The target was 6-phosphofructokinase, the glycolytic enzyme that phosphorylates fructose 6-phosphate, though the sequence used may be only part of it.

Target sequence: MPNKIKKIGVFTSGGDSPGMNAAIRSVVRSCAYYNIECIGIYRGYEGLMEGDFESMDARSVKGIINKGGTILKSARSTEFRTKEGRQKAYDQLNKAGIDALVAIGGDGTFTGALVFNEEFGFPVMVFQELSIMILLERLIH

The starting design was a 72-residue minibinder: MKKVLKKLDKLFPKAIKYFLEAIEYFRKGKGFKEIQKIEIPVPKEFLADGKPSKVTIYIQPNGFVNKVEVTV

Backbone model:
């Protein structure tokens, strides 16, 4: 594996929570800041297994804060609970050259990230969706 | 909303930076014996109620999985 992260995938998973688009925007803009390619992954772990990817930059997330839900969508995946599903996800990540994942979700998303990492050593950061809600509420004037 | 977005632009990249650094640390053959905790204080002027808050990053022992929460 390369020692430097060049491409990061981002997805939202779990329930539909306020602030998801703000979090997506923040990840995409952070990647742009560090000159890292950002790949949007649609429908959480389900789209990950299917390779439902779109390259994103700061222009891709312009004006999305006012949109409802999550522009990346969200879906539960029973298939990702299986090793076969996680292998599909790993294969798709390698095929696309994605070096690490940023997920926005809850405890279920974090649990999935732990299992996935134990099997494949793939780096994942999970932003808790409830925490994003709290942060936004505290930042609003 | 624009003011909130500017505040996020100052906080979020720090969390991403710690994620990248943790990956690098682990890849150099270093590990952690226990979960690491990194706290990023939220500047008081960013918060409407003025009460302290922080973004906390929990780095698992293998360095590759991070959990990010907002705590008080």
């Amino acid at each position: 594996m390369p020692n430097k992260i060049k491409k990061i995938g981002v997805f939202t998973s779990g329930g539909d929570s306020p602030g998801m688009n703000a979090a997506i925007r923040s990840v995409v803009r952070s990647c742009a800041y560090y000159n890292i390619e950002c790949i949007g992954i649609y429908r959480g772990y389900e789209g990950l297994m299917e390779g439902d990817f779109e390259s994103m930059d700061a222009r891709s997330v312009k004006g999305i804060i006012n949109k409802g839900g999550t522009i990346l969508k969200s879906a539960r995946s029973t298939e990702f609970r299986t090793k076969e599903g996680r292998q599909k996800a790993y294969d798709q990540l390698n095929k696309a050259g994605i070096d690490a994942l940023v997920a926005i979700g809850g405890d279920g998303t974090f649990t999935g990230a732990l299992v996935f990492n134990e099997e494949f050593g793939f780096p994942v950061m999970v932003f808790q969706e409830l925490s994003i809600m709290i942060l936004l509420e505290r930042l609003i004037h | 909303m624009k003011k909130v977005l500017k505040k996020l632009d100052k906080l979020f990249p720090k969390a991403i930076k710690y994620f990248l650094e943790a990956i690098e640390y682990f890849r150099k053959g270093k590990g952690f014996k226990e979960i690491q905790k990194i706290e990023i204080p939220v500047p008081k002027e960013f918060l409407a109620d003025g009460k302290p808050s922080k973004v906390t990053i929990y780095i698992q022992p293998n360095g590759f999985v991070n959990k990010v929460e907002v705590t008080v």

The site comprised a target helix around Ser26, a strand running from Val124 to Gln128, and the helix and tail that follow it. The binder laid its first helix across this surface, paired its third strand with the target's, and brought a loop up to the tail. All structures and binding effects described here were computed, and none was measured.

## Mutant 1: position 12

Glutamate was put in place of Phe12, a binder helix residue that lay against target Ala23, Ser26, Val27 and Phe127. Introducing it sharply lowered the predicted affinity. No reliable complex emerged, probably because a carboxylate is costly to bury in so nonpolar a pocket.

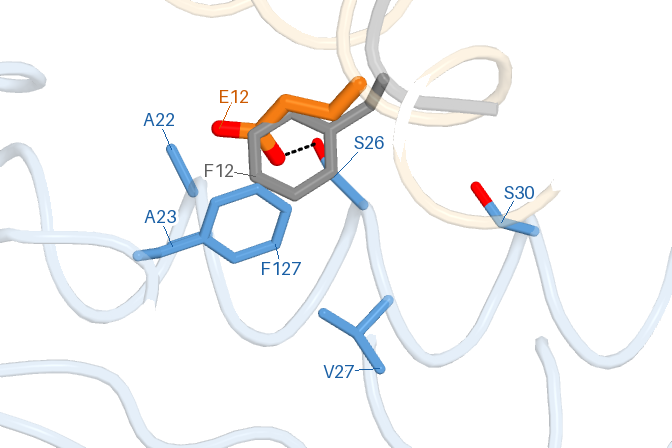
Glutamate in place of Phe12 near target Ala23, Ser26, Val27 and Phe127, with the old side chain gray, the new one orange and target residues blue. Only one of the repeated predictions is pictured each time, with dashes for its possible hydrogen bonds; only those that persist from model to model count as bonds in the text.

## Mutant 2: positions 9 and 51

The binder received glutamate in place of Asp9 and leucine in place of Lys51. Helical Asp9 had formed salt bridges with target Arg25 and Arg29, while the backbone of loop residue Lys51 hydrogen-bonded to target Arg138. The predicted consequence was greatly weakened binding, with no trustworthy pose. Glutamate keeps the charge but may overreach the arginines, though either mutation could have been responsible.

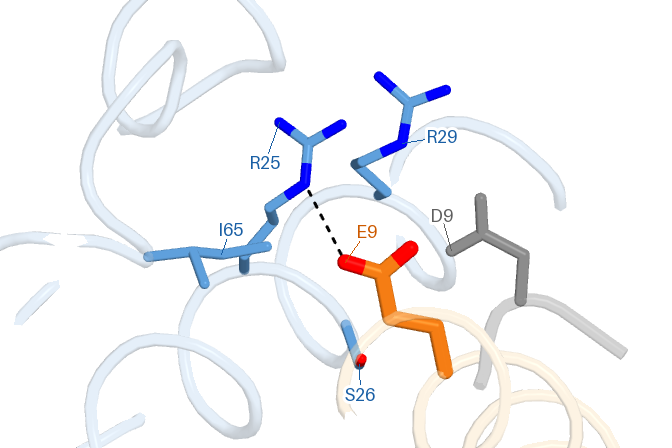
Glutamate in place of Asp9, with target Arg25, Ser26 and Arg29.

## Mutant 3: positions 12 and 47

Tryptophan went in place of the binder's pocket residue Phe12, and proline in place of Leu47, which rested on target Arg138 from the loop. With both made, the binder was expected to bind worse.

Trp12 kept target Ser26 and Phe127 and reached Leu135, but lost Ala23 and Val27. Pro47 only grazed the tail, and binder Ala48 lost its backbone hydrogen bond with target Arg138. An oversized ring and a distorted loop are both plausible causes.

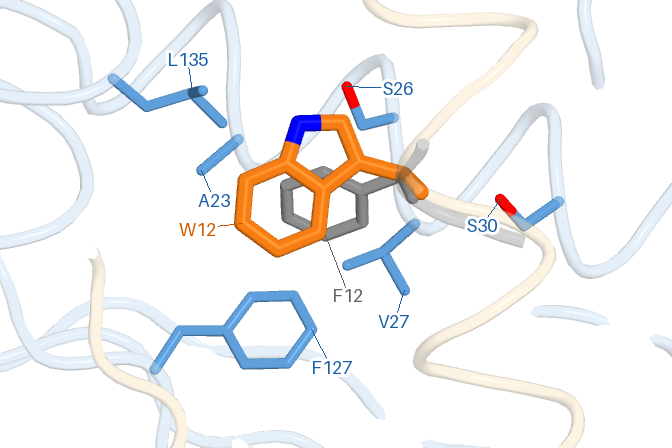
Tryptophan in place of Phe12 among target Ala23, Ser26, Val27, Phe127 and Leu135.

## Mutant 4: positions 19 and 20

The binder helix took tyrosine in place of Phe19 and lysine in place of Leu20. Phe19 had nestled among target Ala100, Val102, Pro123, Val124 and Met125, and Leu20 against target Ile5 and Ile36. Modelled affinity fell steeply, and the binder could not be placed with confidence. Each mutation brought a polar group to a greasy surface, so either may have done the damage.

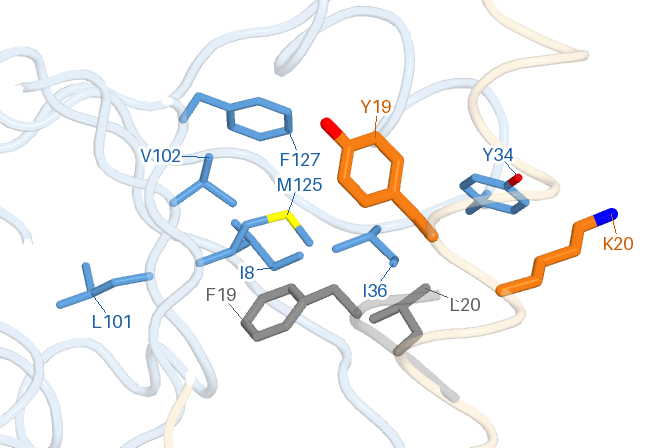
Tyrosine in place of Phe19 and lysine in place of Leu20, laid onto the earlier pose near target Ile8, Ile36, Val102 and Met125.

## Mutant 5: position 67

Arginine was tried in place of Lys67, which lay on the binder's third strand against target Phe110 and Gln128. The computed result was stronger binding, and this became the running best. Arg67 kept those contacts and added a salt bridge with target Asp107, presumably because its longer, broader side chain could reach the carboxylate.

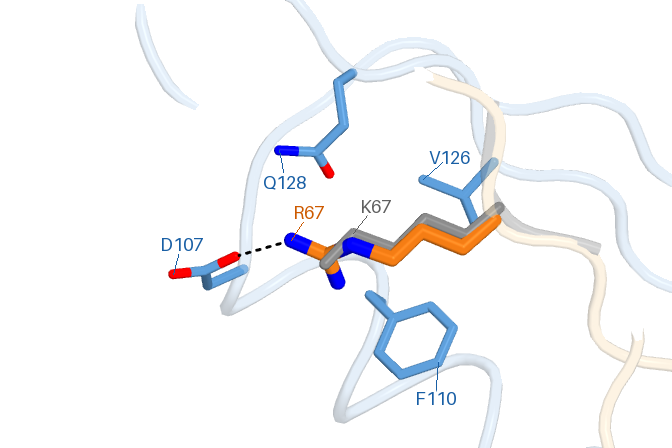
Arginine in place of Lys67 beside target Asp107, Phe110 and Gln128.

## Mutant 6: position 66

Next came aspartate in place of Asn66, a binder strand residue that touched target Met125 and made backbone hydrogen bonds with Val124 and Val126. This binder was predicted to bind far worse than the running best. Asp66 held no lasting contact, and the salt bridge from binder Arg67 disappeared. The shapes are similar, so the likely trouble was a charge where the strands meet.

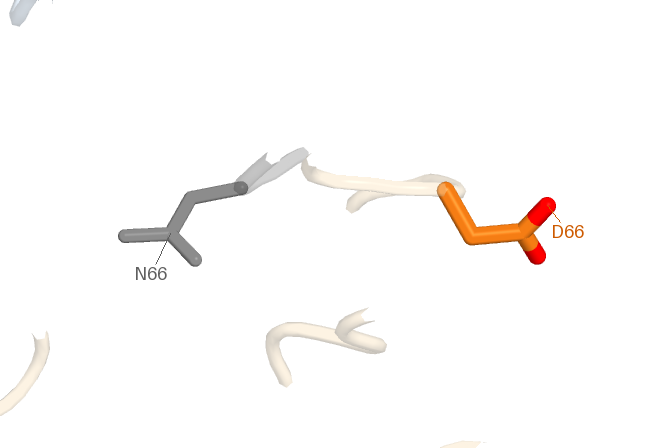
Aspartate in place of Asn66, with the old binder laid onto the new pose and no target residue close enough to draw.

## Mutant 7: position 46

Tyrosine was put in place of Phe46, a binder loop residue that leaned on target Leu139 and paired its backbone with Ile140. Introducing it left predicted affinity about the same, and it was not kept. The contacts persisted, suggesting that the hydroxyl had room but little to do.

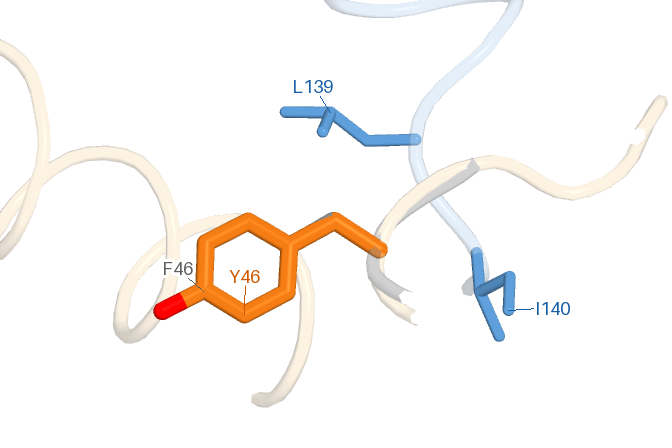
Tyrosine in place of Phe46 beside target Leu139 and Ile140.

## Mutant 8: positions 9 and 47

The binder received leucine in place of Asp9, the partner of target Arg25 and Arg29, and isoleucine in place of Leu47, the neighbor of target Arg138. The modelled consequence was much weaker binding.

Leu9 touched target Ser26 and Arg29 but could form no salt bridge, and Ile47 merely brushed the target. Lost charge pairing is an attractive explanation, although the mutations were not tested separately.

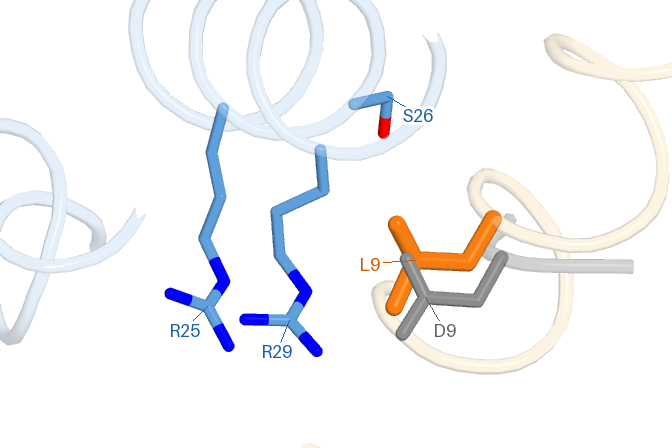
Leucine in place of Asp9, facing target Arg25, Ser26 and Arg29.

## Mutant 9: positions 13 and 64

Arginine went in place of the binder's helical Pro13, and tyrosine in place of its loop residue Phe64. Pro13 had touched target Tyr34 and hydrogen-bonded to it through the backbone, while Phe64 lay against target Asn117 and Pro123. The mutant was expected to bind better and became the running best.

Arg13 kept Tyr34 and also reached target Ser30 and Tyr33. Tyr64 lay on target Gly121 and Pro123 and paired its backbone with Val124. Binder Leu8 shifted from target Leu136 and Leu139 to Ala22 and Ser26, and binder Asp9 gained a hydrogen bond to Ser26. Removing proline may have let the helix resettle, but both mutations came together.

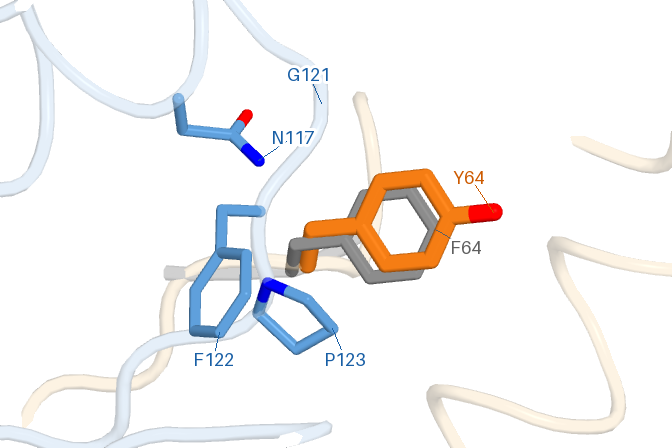
Tyrosine in place of Phe64 near target Asn117, Gly121 and Pro123.

## Mutant 10: positions 46 and 53

The binder loop took methionine in place of Phe46, which contacted target Leu139 and Ile140, and alanine in place of Ser53, which hydrogen-bonded to target Arg138. The pair raised predicted affinity and joined the running best.

Met46 retained only the backbone bond with Ile140, Ala53 scarcely met Arg138, and binder Ala48 newly touched Ile140. These contacts do not readily explain the gain.

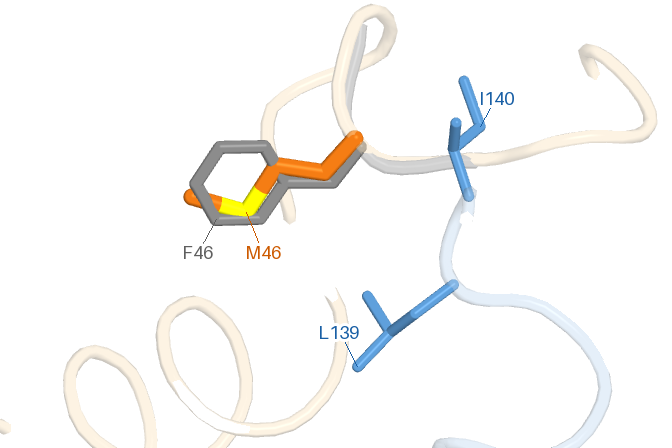
Methionine in place of Phe46 beside target Leu139 and Ile140.

## Mutant 11: position 13

Phenylalanine was tried in place of binder Arg13, which then lay against target Tyr33 and Tyr34, with backbone hydrogen bonds to Ser30 and Tyr34. Computed binding was essentially preserved, and arginine stayed. Phe13 rested on target Arg29, Ser30 and Tyr33 and kept the bond to Tyr34, so the positive charge appeared dispensable.

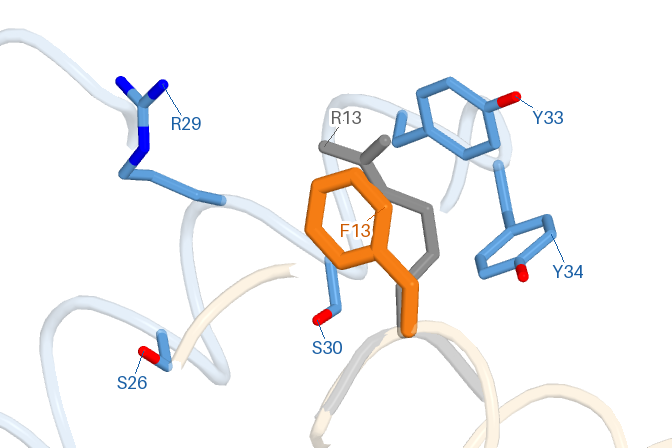
Phenylalanine in place of Arg13 near target Arg29, Ser30, Tyr33 and Tyr34.

## Mutant 12: position 64

Phenylalanine returned in place of binder Tyr64, which contacted target Gly121, Pro123 and Val124. The binder was predicted to bind about equally well, and tyrosine stayed. The contacts were unchanged, so the hydroxyl seemed unimportant, pointing to position 13 as the likelier source of mutant 9's gain.

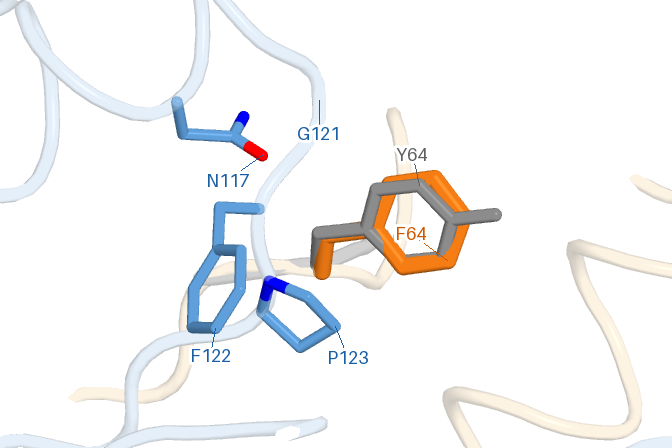
Phenylalanine in place of Tyr64 near target Gly121 and Pro123.

## Mutant 13: positions 17 and 70

The binder received methionine in place of Lys17, a helix residue that only skimmed target Tyr34, and serine in place of Val70. That strand residue had touched target Ser131, Ile134 and Leu135, with a backbone hydrogen bond to Ser131. Introducing them lowered the modelled affinity.

Met17 remained peripheral, while Ser70 added hydrogen bonds with Ser131 but lost Ile134. The new bonds may not have repaid the loss of valine's nonpolar surface and strand preference, though Met17 cannot be excluded.

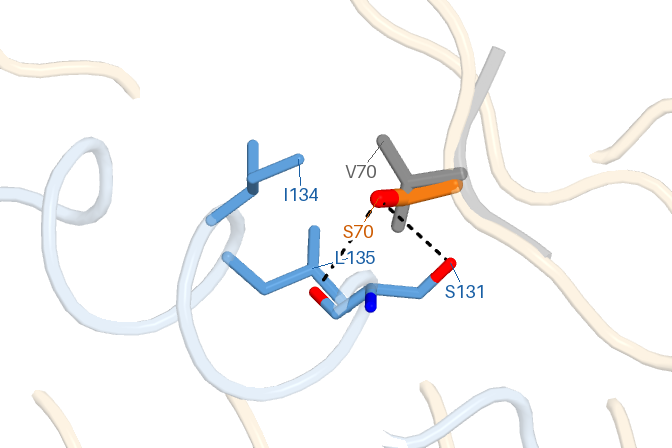
Serine in place of Val70 beside target Ser131, Ile134 and Leu135.

## Mutant 14: position 3

Arginine went in place of Lys3, which touched target His141 from the start of the binder helix. Predicted binding was about the same, and lysine stayed. Arg3 made the same contact, apparently finding no new partner at this edge.

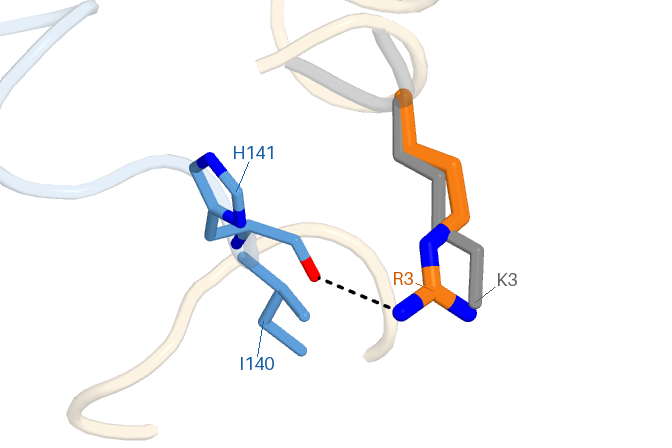
Arginine in place of Lys3 near target Ile140 and His141.

## Mutant 15: position 20

Tyrosine was put in place of binder Leu20, which sat against target Ile5 and Ile36. The mutant was expected to bind worse. Tyr20 kept Ile5 but lost Ile36, and binder Arg27 lost a hydrogen bond to the backbone of target Asn3. A flat ring with a polar tip probably fitted the isoleucines less well than leucine had.

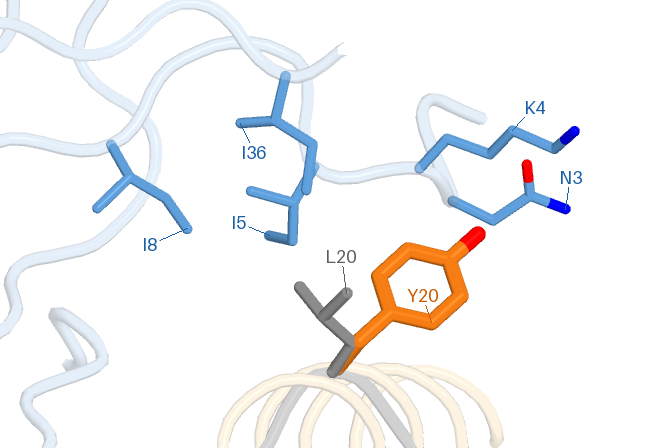
Tyrosine in place of Leu20 near target Asn3, Ile5 and Ile36.

## Mutant 16: position 1

Proline was tried in place of Met1, the binder's terminal residue, which rested on target Ile65. Introducing it hardly moved the computed affinity, and it was not kept. Pro1 made no persistent contact, implying that the original one was worth little.

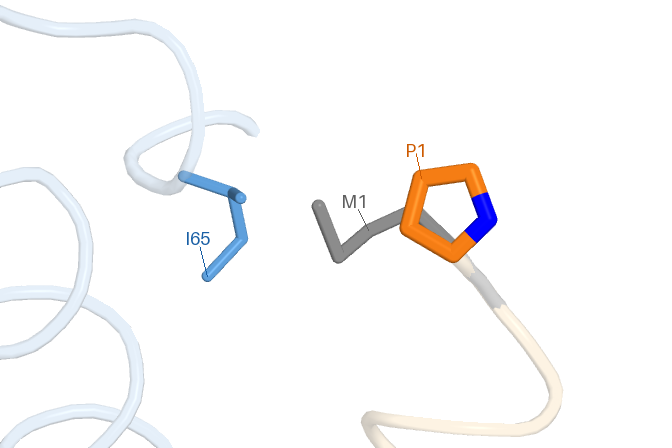
Proline in place of Met1 near target Ile65.

## Mutant 17: position 15

Glycine went in place of Ala15, a binder helix residue then in only light contact with target Met125 and Phe127. The predicted consequence was weakened binding. Gly15 only grazed Met125, and removing the methyl group probably left a gap and loosened the backbone.

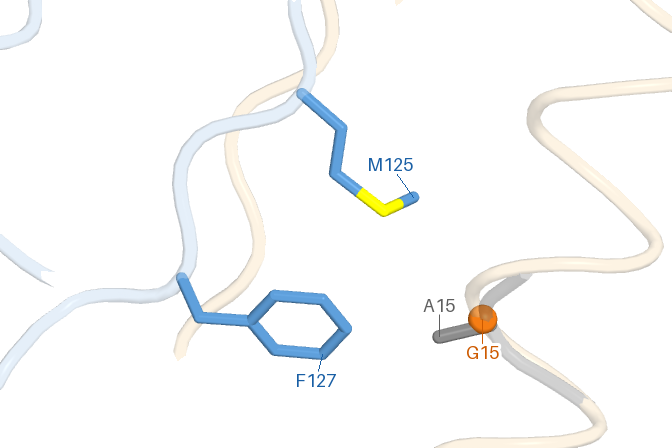
Glycine in place of Ala15 near target Met125 and Phe127.

## Mutant 18: position 15

Proline went in place of the same binder Ala15, beside target Met125 and Phe127. This mutant was expected to bind better and became the running best.

Pro15 settled against Met125, and binder Leu11 gained contact with target Leu139, although a few contacts elsewhere lapsed. Proline often disrupts helices, but here its ring may have filled space and stiffened the backbone, the reverse of glycine's effect.

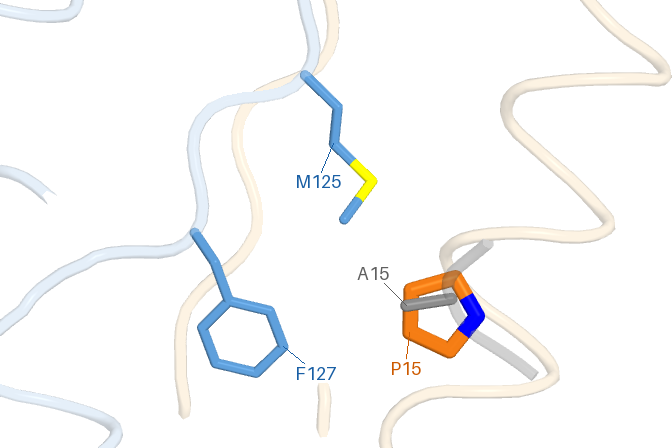
Proline in place of Ala15 near target Met125 and Phe127.

## The overall best

Mutant 18 was the best design, with a confidently modelled interface and far better predicted binding than the start. It carried the mutations Arg13, Pro15, Met46, Ala53, Tyr64 and Arg67.

Final sequence: MKKVLKKLDKLFRKPIKYFLEAIEYFRKGKGFKEIQKIEIPVPKEMLADGKPAKVTIYIQPNGYVNRVEVTV

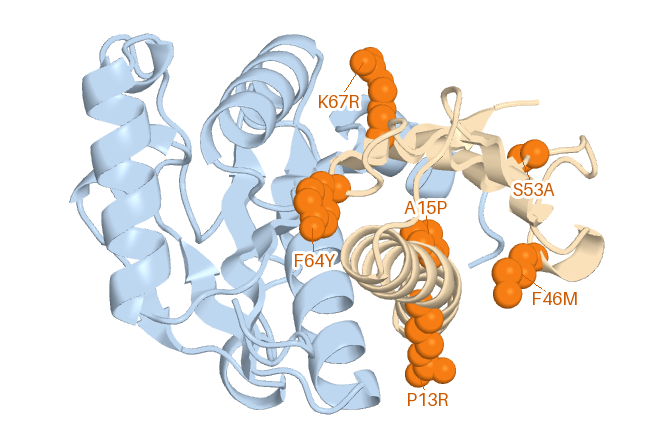
The final complex, with the target pale blue, the binder pale orange and side chains that differ from the start as orange spheres.

## What this target wants

The predictions favored a well-fitted nonpolar face on the binder helix: Phe12 in the pocket by target Val27 and Phe127, Phe19 by Val102 and Met125, and Leu20 against Ile5 and Ile36. They preferred proline at binder position 15, and arginine or phenylalanine at 13. Along the paired strand they favored neutral Asn66, Arg67 reaching target Asp107, and probably nonpolar Val70.

Binder Asp9, facing target Arg25 and Arg29, and Leu47, beside Arg138, seemed worth keeping, though neither was changed alone. Binder positions 1, 3, 46 and 64 tolerated the substitutions tried. The clearest things to avoid were a negative charge at 12 or 66, tyrosine at 20 and glycine at 15, and the paired mutations also cautioned against tryptophan at 12 and polar groups at 19 or 20.